Scientist: This site on a putative bacterial pre-16S rRNA nuclease mixes exposed hydrophobic side chains with positive charges and loop backbone. How does a helical minibinder cover the greasy parts while accommodating the polar ones?

The target is: MGRVLGIDYGTVRVGIAMSDPMRIISSPHATIPYKSDKALVKDILDLMKEYDADEIVLGHPMGLSGNKTKKTEEVEKFCEMLRSTGVIVHLVDESFTSEEAKKIMHKMKKKSGHNKEMVDMIAASLILKDYLNSIKF

The starting binder is: SEEEGRERLKAEAMRELARFARMVRDWVKENLHEEGEDAEDVREFGRLAARMIQERLEAIERQ

Modelled complex:
């Protein structure tokens, strides 16, 4: 059983998280620049090969009222592109376990004056954590 | 053996968790400016990450 890769999709930066081989923990791994959906697919496939990952968890953002947003549609389009390569992709609601975590992450992604790469990686790790909890509990 | 393999993977998970913890600590040190208007937000983010680390430690220990 291979690792699971967690993805926080964005059109500026993309946050990457990685599980351990036992799928117990999720850890921040990297933040990579966004260039295009096509380039991102290649980067992800390369990471999966390098780290022996079998599955992807992709954050599925929804509006606060539960309505689809432009970001929702961009993620769904990317998901279709990624799935077309044969990769197993799980779309996971970006609700995080608490509204507190959601608000903290939203606030930190908008602010300036700090290293945003860690924030992006933690966002990916939270998405992956929610998935790992759902398959163990 | 299967038990030896499980302990090796558990140890690997612990090392990865320790790296995660150090990354968070270093990020907070670099980005926390006590007199800045964002200081409390940085602290809140650090506390969120610390909770994630503690929960994962407990999950590893249950293995």

Colleague: We can follow it swap by swap, comparing each step with the template, the best design so far. Structures and effects are computed, not measured, with each effect reflecting how a structure prediction model rates the interface.

Scientist: The binder's Leu48, on helix 2, rests against target Ala101, Ile104 and Met105. What does Leu48Gln do?

Colleague: Predicted affinity falls sharply, and the binder can no longer be placed reliably. A polar amide probably suits this hydrophobic patch poorly, since it would shed water without finding hydrogen-bond partners.

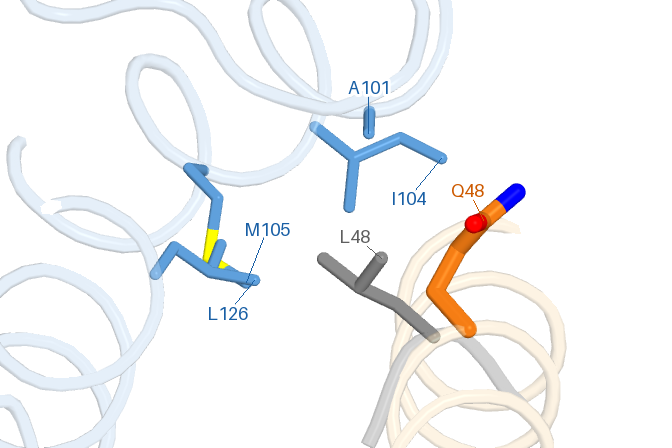
Leu48Gln beside target Ala101, Ile104, Met105 and Leu126, with the old side chain gray, the new one orange and target residues blue. Here and below, any dashes link polar atoms that lie close in one sampled model; only those that persist from model to model count as bonds in the text.

Scientist: What about Ile53Val? The binder's Ile53 has no consistent contact with the target.

Colleague: It is computed to be favorable and enters the template. Valine makes no consistent contact either, so the contacts don't explain the gain.

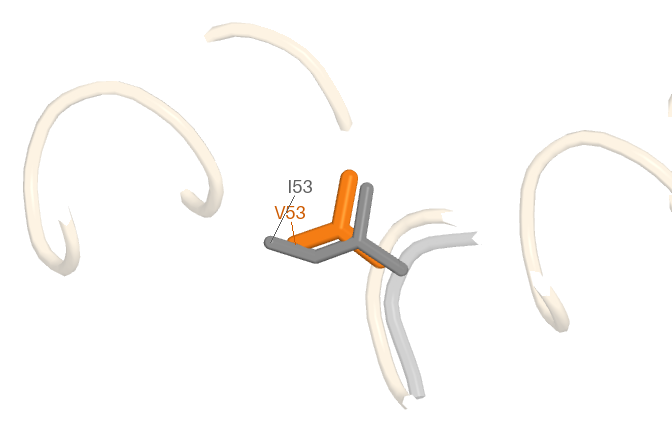
Ile53Val, with no target residue near enough to draw.

Scientist: The binder's Asn31 lies against target His114 and hydrogen-bonds to the backbone of target Asn115. How does Asn31Ala fare?

Colleague: It underperforms in silico, so asparagine stays. Alanine only grazes target Asn115, and some packing elsewhere is lost, although binder Glu34 reaches target His114. The missing hydrogen bond may contribute.

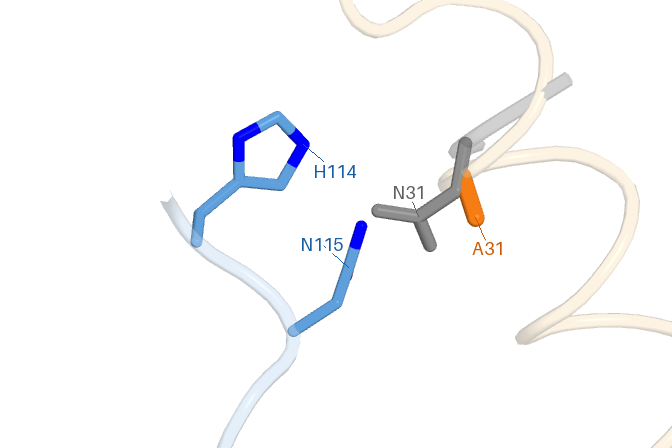
Asn31Ala beside target His114 and Asn115.

Scientist: Next come Val24Thr and Trp27Phe together. Val24 brushes target Met118, while Trp27 covers target Met108, His114, Asn115 and Met118 and hydrogen-bonds to the Asn115 backbone.

Colleague: Predicted affinity rises, and both swaps are kept. Thr24 still brushes target Met118, Phe27 sits against target Asn115 and Met118, and binder Val42 gains target Met108. Binder positions 27 and 31 both lose their hydrogen bonds to the target backbone, so the gain has no obvious explanation, and neither swap can claim it alone.

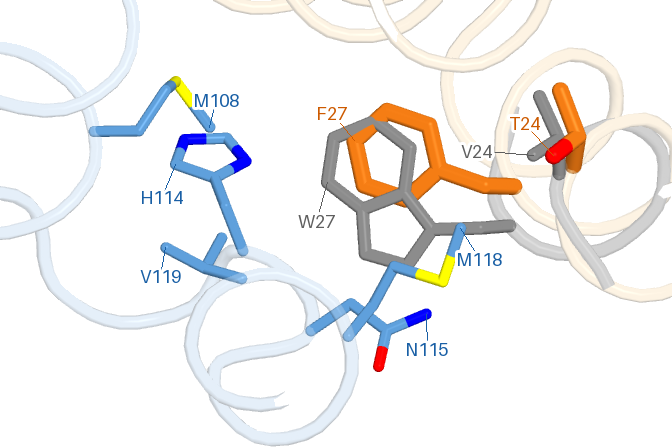
Trp27Phe and Val24Thr near target Met108, His114, Asn115, Met118 and Val119.

Scientist: In this template, Asn31 only skims target His114. What happens with Asn31Arg?

Colleague: It is predicted to be very harmful. Arginine makes glancing contact with target Met108, Lys111 and His114. Binder Phe27 gains packing, but farther along helix 1, contacts with target Arg3, Met121 and Ile122 disappear. In this template, the long side chain may shift how the helix sits.

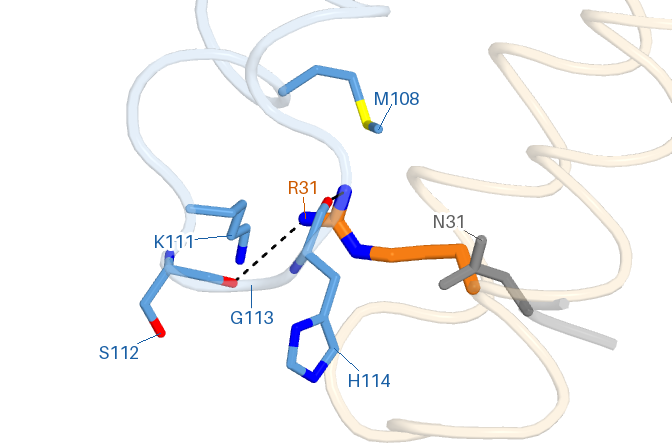
Asn31Arg near target Met108, Lys111, Ser112, Gly113 and His114.

Scientist: And Leu9Val with Glu12Leu? Leu9 lies on target Pro21 and Met22, and Glu12 touches that proline and forms a salt bridge with target Arg3.

Colleague: The pair is expected to reduce affinity greatly. Val9 keeps only target Met22, and Leu12 hardly reaches target Arg3 or Pro21. Reduced packing, the lost salt bridge, or both could be responsible.

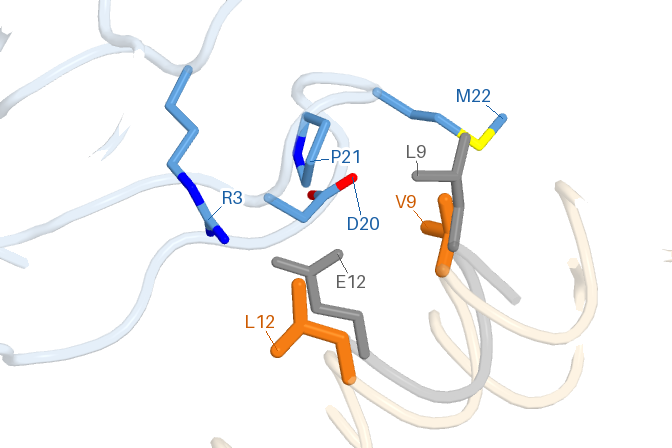
Leu9Val and Glu12Leu beside target Arg3, Asp20, Pro21 and Met22.

Scientist: The next step combines Glu34Ser and Met52Asp. Glu34, in the binder's loop, touches target His114, and Met52 nestles against target Ile122 and Leu126.

Colleague: That is computed to be strongly unfavorable. Ser34 has no lasting contact, and Asp52 exchanges the hydrophobic partners for a salt bridge with target Lys129. An ion pair may be poor compensation for uncovering greasy surface, though the serine could share the blame.

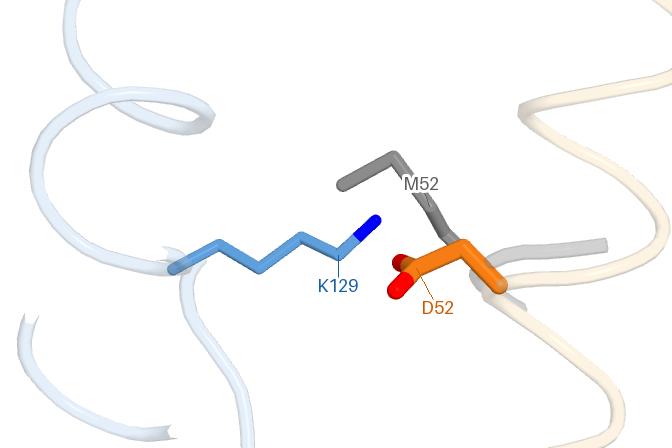
Met52Asp beside target Lys129, with the old binder laid onto the new pose.

Scientist: How about Glu55Met with Ile60Thr? Glu55 pairs with target Lys129, and Ile60 leans on target Ile25.

Colleague: Predicted affinity falls steeply, and no trustworthy arrangement of the complex emerges. Removing a charge partner while making a hydrophobic contact more polar plausibly loosens helix 2, but the effects can't be separated.

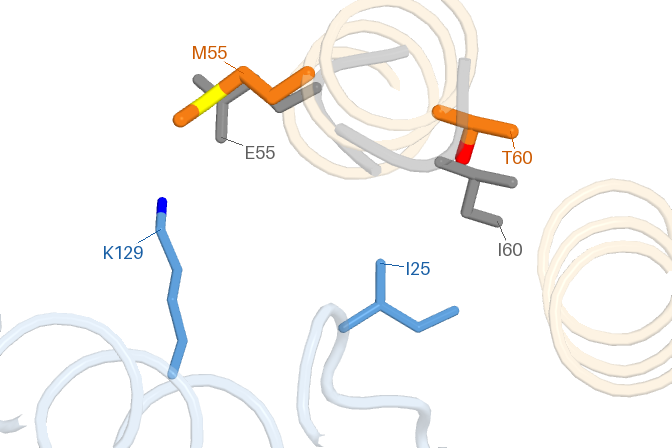
Ile60Thr and Glu55Met near target Ile25 and Lys129, with the variant laid onto the earlier design's pose.

Scientist: Now Glu12Leu comes with Leu17Pro. Glu12 still meets target Arg3 and Pro21, and Leu17 just grazes target Ile25.

Colleague: This variant underperforms badly in silico, again without a dependable placement. Proline lacks the backbone NH that a helix needs and may distort helix 1. The leucine also removes a charge, so proline need not be the only cause.

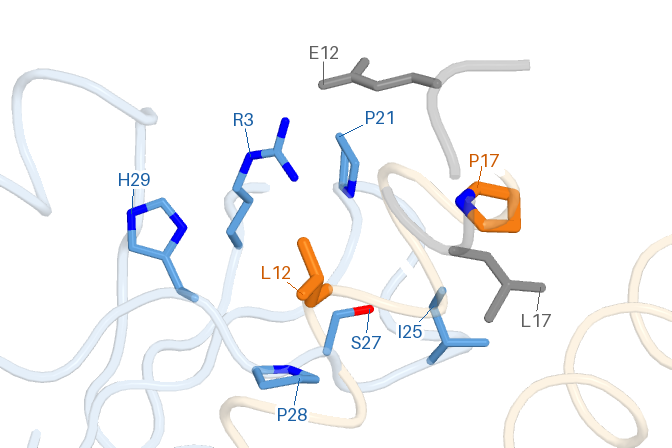
Glu12Leu and Leu17Pro laid onto the earlier design's pose, near target Arg3, Pro21, Ile25 and Pro28.

Scientist: What of Glu44Asn plus Glu55Lys? Glu44 rests on target Ile104, and Glu55 has its salt bridge to target Lys129.

Colleague: Together they are predicted to be very harmful. Asn44 still touches target Ile104, but Lys55 finds no stable partner, and binder Val42 loses target Met108. Placing a positive charge near a target lysine is the likelier culprit, though it isn't isolated.

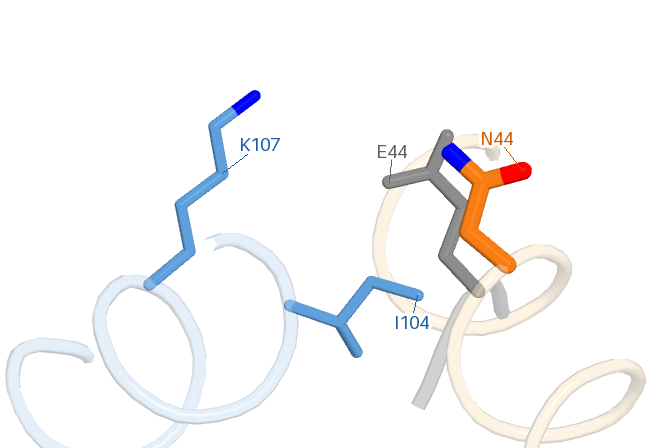
Glu44Asn beside target Ile104 and Lys107.

Scientist: Then there are Glu16Met and Ile60Val. Glu16 forms a salt bridge with target Arg3, and Ile60 lies against target Ile25.

Colleague: The pair outperforms the template in silico and is carried forward. Met16 spreads over target Met18, Ser19, Asp20 and Ile25, while Val60 only skims target Ile24 and Ile25. Binder Leu17, Phe20 and Phe27 gain packing, although some helix 2 contacts go. Methionine's flexible chain may fit this surface well enough to outweigh the lost salt bridge, but the credit belongs to the pair.

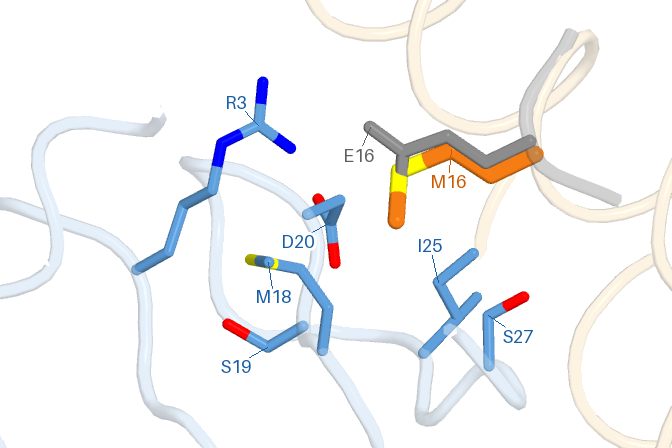
Glu16Met among target Arg3, Met18, Ser19, Asp20, Ile25 and Ser27.

Scientist: What do Lys29Arg and Glu44Ala do? Lys29 has no regular target partner, and Glu44 touches target Ile104.

Colleague: They are predicted to be harmless, but bring no gain and aren't kept. Arg29 stays unengaged and Ala44 still meets target Ile104, suggesting that this contact doesn't need a carboxylate.

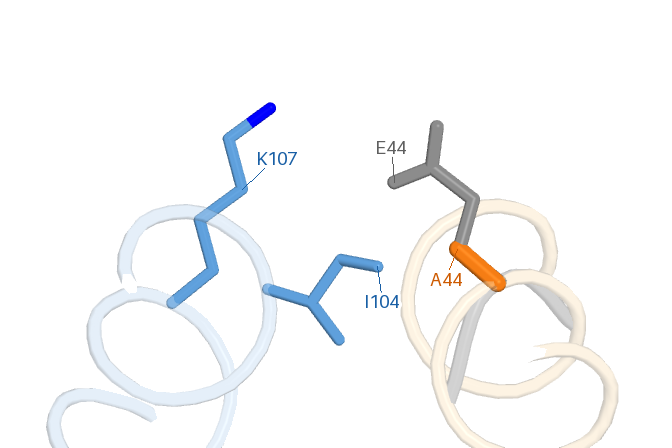
Glu44Ala beside target Ile104 and Lys107.

Scientist: Suppose Lys29Arg, at that unengaged position, accompanies Phe27Trp. Phe27 now covers target Met108, His114, Asn115 and Met118.

Colleague: Predicted affinity hardly moves, and the template stands. Tryptophan covers the same residues and restores the hydrogen bond to the target's Asn115 backbone, while Arg29 again finds no partner. Either aromatic ring seems adequate, so coverage probably matters more than that bond.

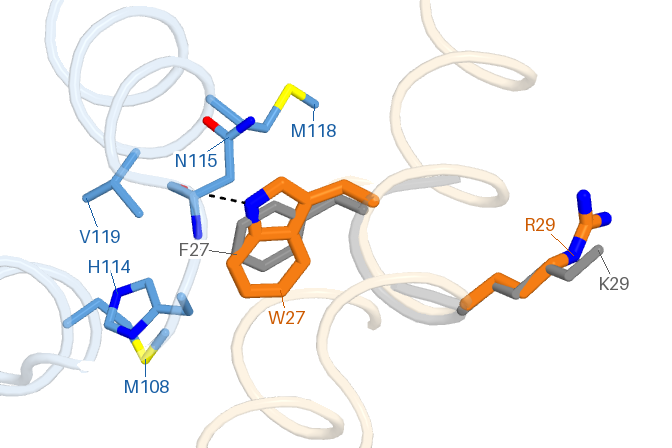
Phe27Trp and Lys29Arg, with target Met108, His114, Asn115, Met118 and Val119.

Scientist: And Glu44Ala with Arg56Gly? Glu44 sits on target Ile104, while Arg56 lies along target Ile25 and hydrogen-bonds to the backbone of target Ile24.

Colleague: This step is expected to enhance affinity, and both swaps join the template. Ala44 retains its contact, Gly56 scarcely reaches target Ile25, and binder Ala13 now settles against that isoleucine. Removing the bulky arginine might let helix 1 fit closer. The alanine's earlier neutral showing points toward the glycine, though without proving it.

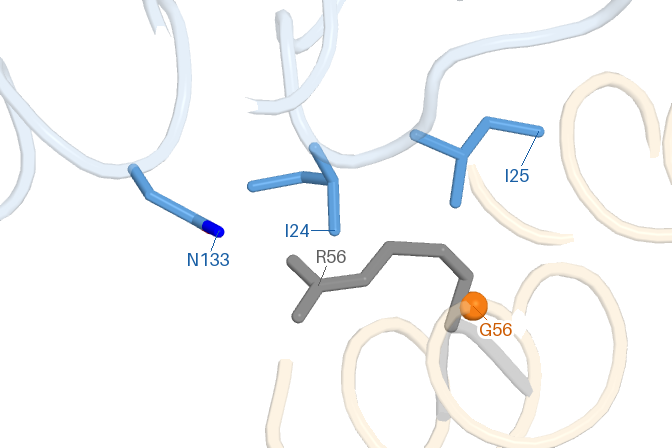
Arg56Gly near target Ile24, Ile25 and Asn133.

Scientist: That leaves binder Arg62 close to another positive charge, target Lys136. What does Arg62Glu do?

Colleague: It is computed to be neutral, so arginine remains. Glutamate forms no persistent contact. Charges near the binder's end are probably mobile and screened by water, so the apparent repulsion may cost little.

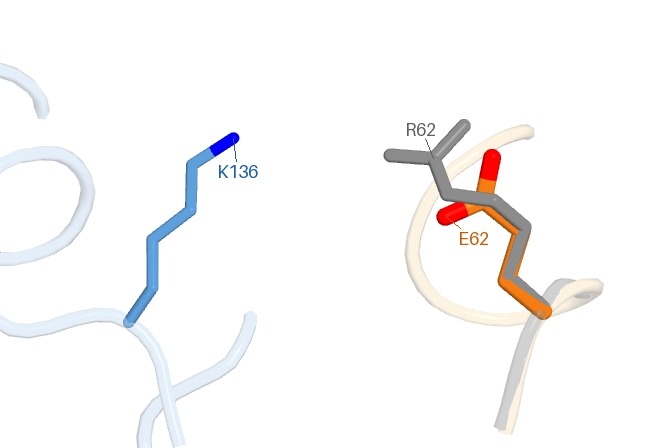
Arg62Glu near target Lys136.

Scientist: Consider Glu12Ala with Asn31Arg. Glu12 meets target Arg3 and Pro21, and Asn31 once more touches target His114 and bonds to the target's Asn115 backbone.

Colleague: Predicted affinity is about the same, and neither is adopted. Ala12 loses its contacts, while Arg31 hydrogen-bonds to the backbone of target Ser112 and His114. Arginine lacks those bonds in the earlier template, where it is computed to be very harmful, so its effect seems to depend on context. The salt bridge may be dispensable here, or the two swaps may offset each other.

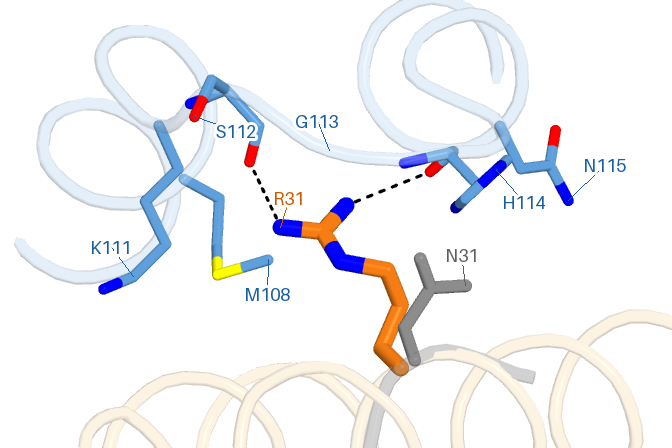
Asn31Arg near target Met108, Lys111, Ser112, His114 and Asn115.

Scientist: How do Met16Gln and Thr24Leu fare? Met16 covers target Met18, Ser19, Asp20, Ile25 and Ser27, and Thr24 brushes target Met118.

Colleague: They roughly match the template in silico, leaving it unchanged. Gln16 touches target Asp20 and hydrogen-bonds to target Arg3, Ser27 and the backbone of Met18 and Ser19. Binder Leu24 remains marginal. The surface facing position 16 offers polar partners, so hydrogen bonds can apparently stand in for packing.

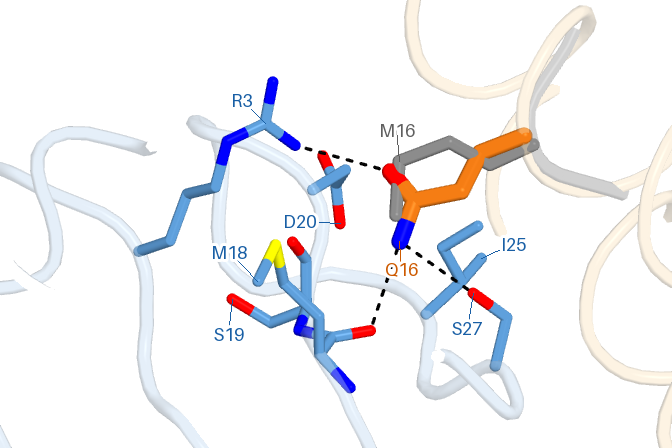
Met16Gln among target Arg3, Met18, Ser19, Asp20, Ile25 and Ser27.

Scientist: What about Arg51Asn? Arg51 pairs with target Glu100 in the starting design, but has no lasting contact in this template.

Colleague: The swap is predicted to be harmless and isn't retained. Asparagine is equally unengaged, so there is probably little to lose.

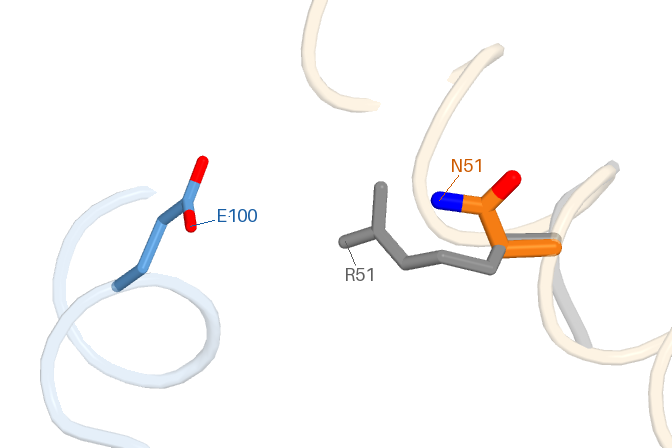
Arg51Asn near target Glu100.

Scientist: Take Phe20Lys with Glu30Pro. Phe20 presses against target Ser27, Pro28 and Ile122, while Glu30 has no regular target contact.

Colleague: Predicted affinity falls a long way. Lys20 keeps target Pro28 and hydrogen-bonds to target Ser125 and the Ser26 backbone, but no longer covers Ile122. Binder Asn31 also loses its hold on the target loop. Burying a charge in place of a ring and putting proline into helix 1 could each be costly.

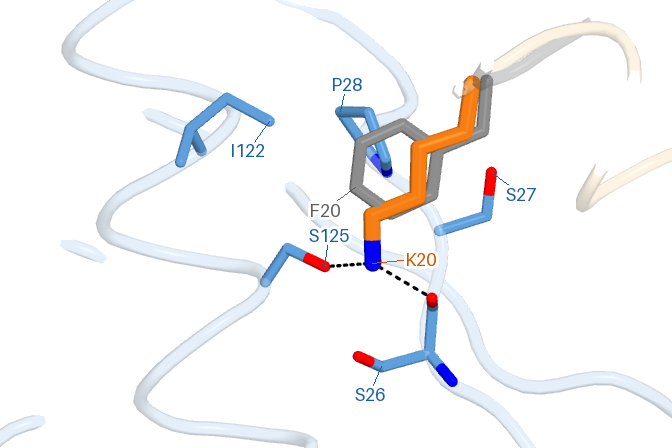
Phe20Lys among target Ser26, Ser27, Pro28, Ile122 and Ser125.

Scientist: Which design comes out best overall?

Colleague: The template carrying Glu16Met, Val24Thr, Trp27Phe, Glu44Ala, Ile53Val, Arg56Gly and Ile60Val. It far outperforms the start in silico, and its interface is predicted with confidence.

Its sequence is: SEEEGRERLKAEAMRMLARFARMTRDFVKENLHEEGEDAEDVRAFGRLAARMVQEGLEAVERQ

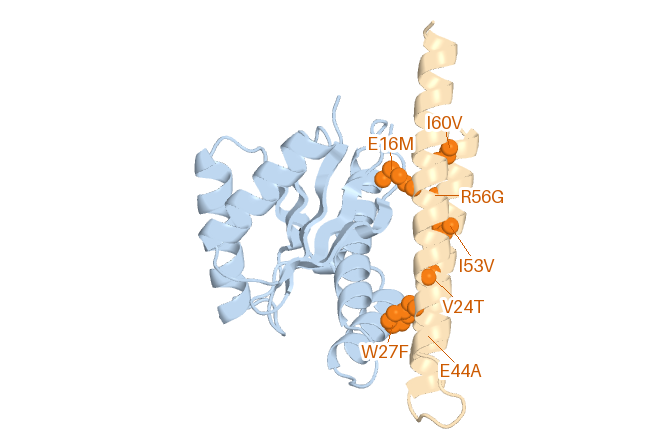
The whole final complex, with the target pale blue, the binder pale orange and side chains that differ from the start as orange spheres.

Scientist: So what does this target want from a binder?

Colleague: The predictions favor a hydrophobic center, with binder Phe20, Met23, Phe45, Leu48 and Met52 covering target Pro28 and the helical surface around Ile104, Met118, Ile122 and Leu126. Binder Leu48 has the most direct support, while Met23 and Phe45 are judged from contacts alone. Binder position 27 accepts phenylalanine or tryptophan, position 16 accepts methionine or glutamine, and small residues suffice at 44 and 56.

At the rim, the favored design keeps Leu9 on target Pro21 and Met22, Asn31 bonded to target loop backbone, Asp38 and Asp41 facing target Lys111, and Glu55 facing target Lys129. The predictions argue against polar or charged residues in the center, proline within helix 1, and losing the binder's acid at 55, although most of that evidence comes from paired swaps. They favor preserving hydrophobic coverage in the center over trading it for a new salt bridge or hydrogen bond.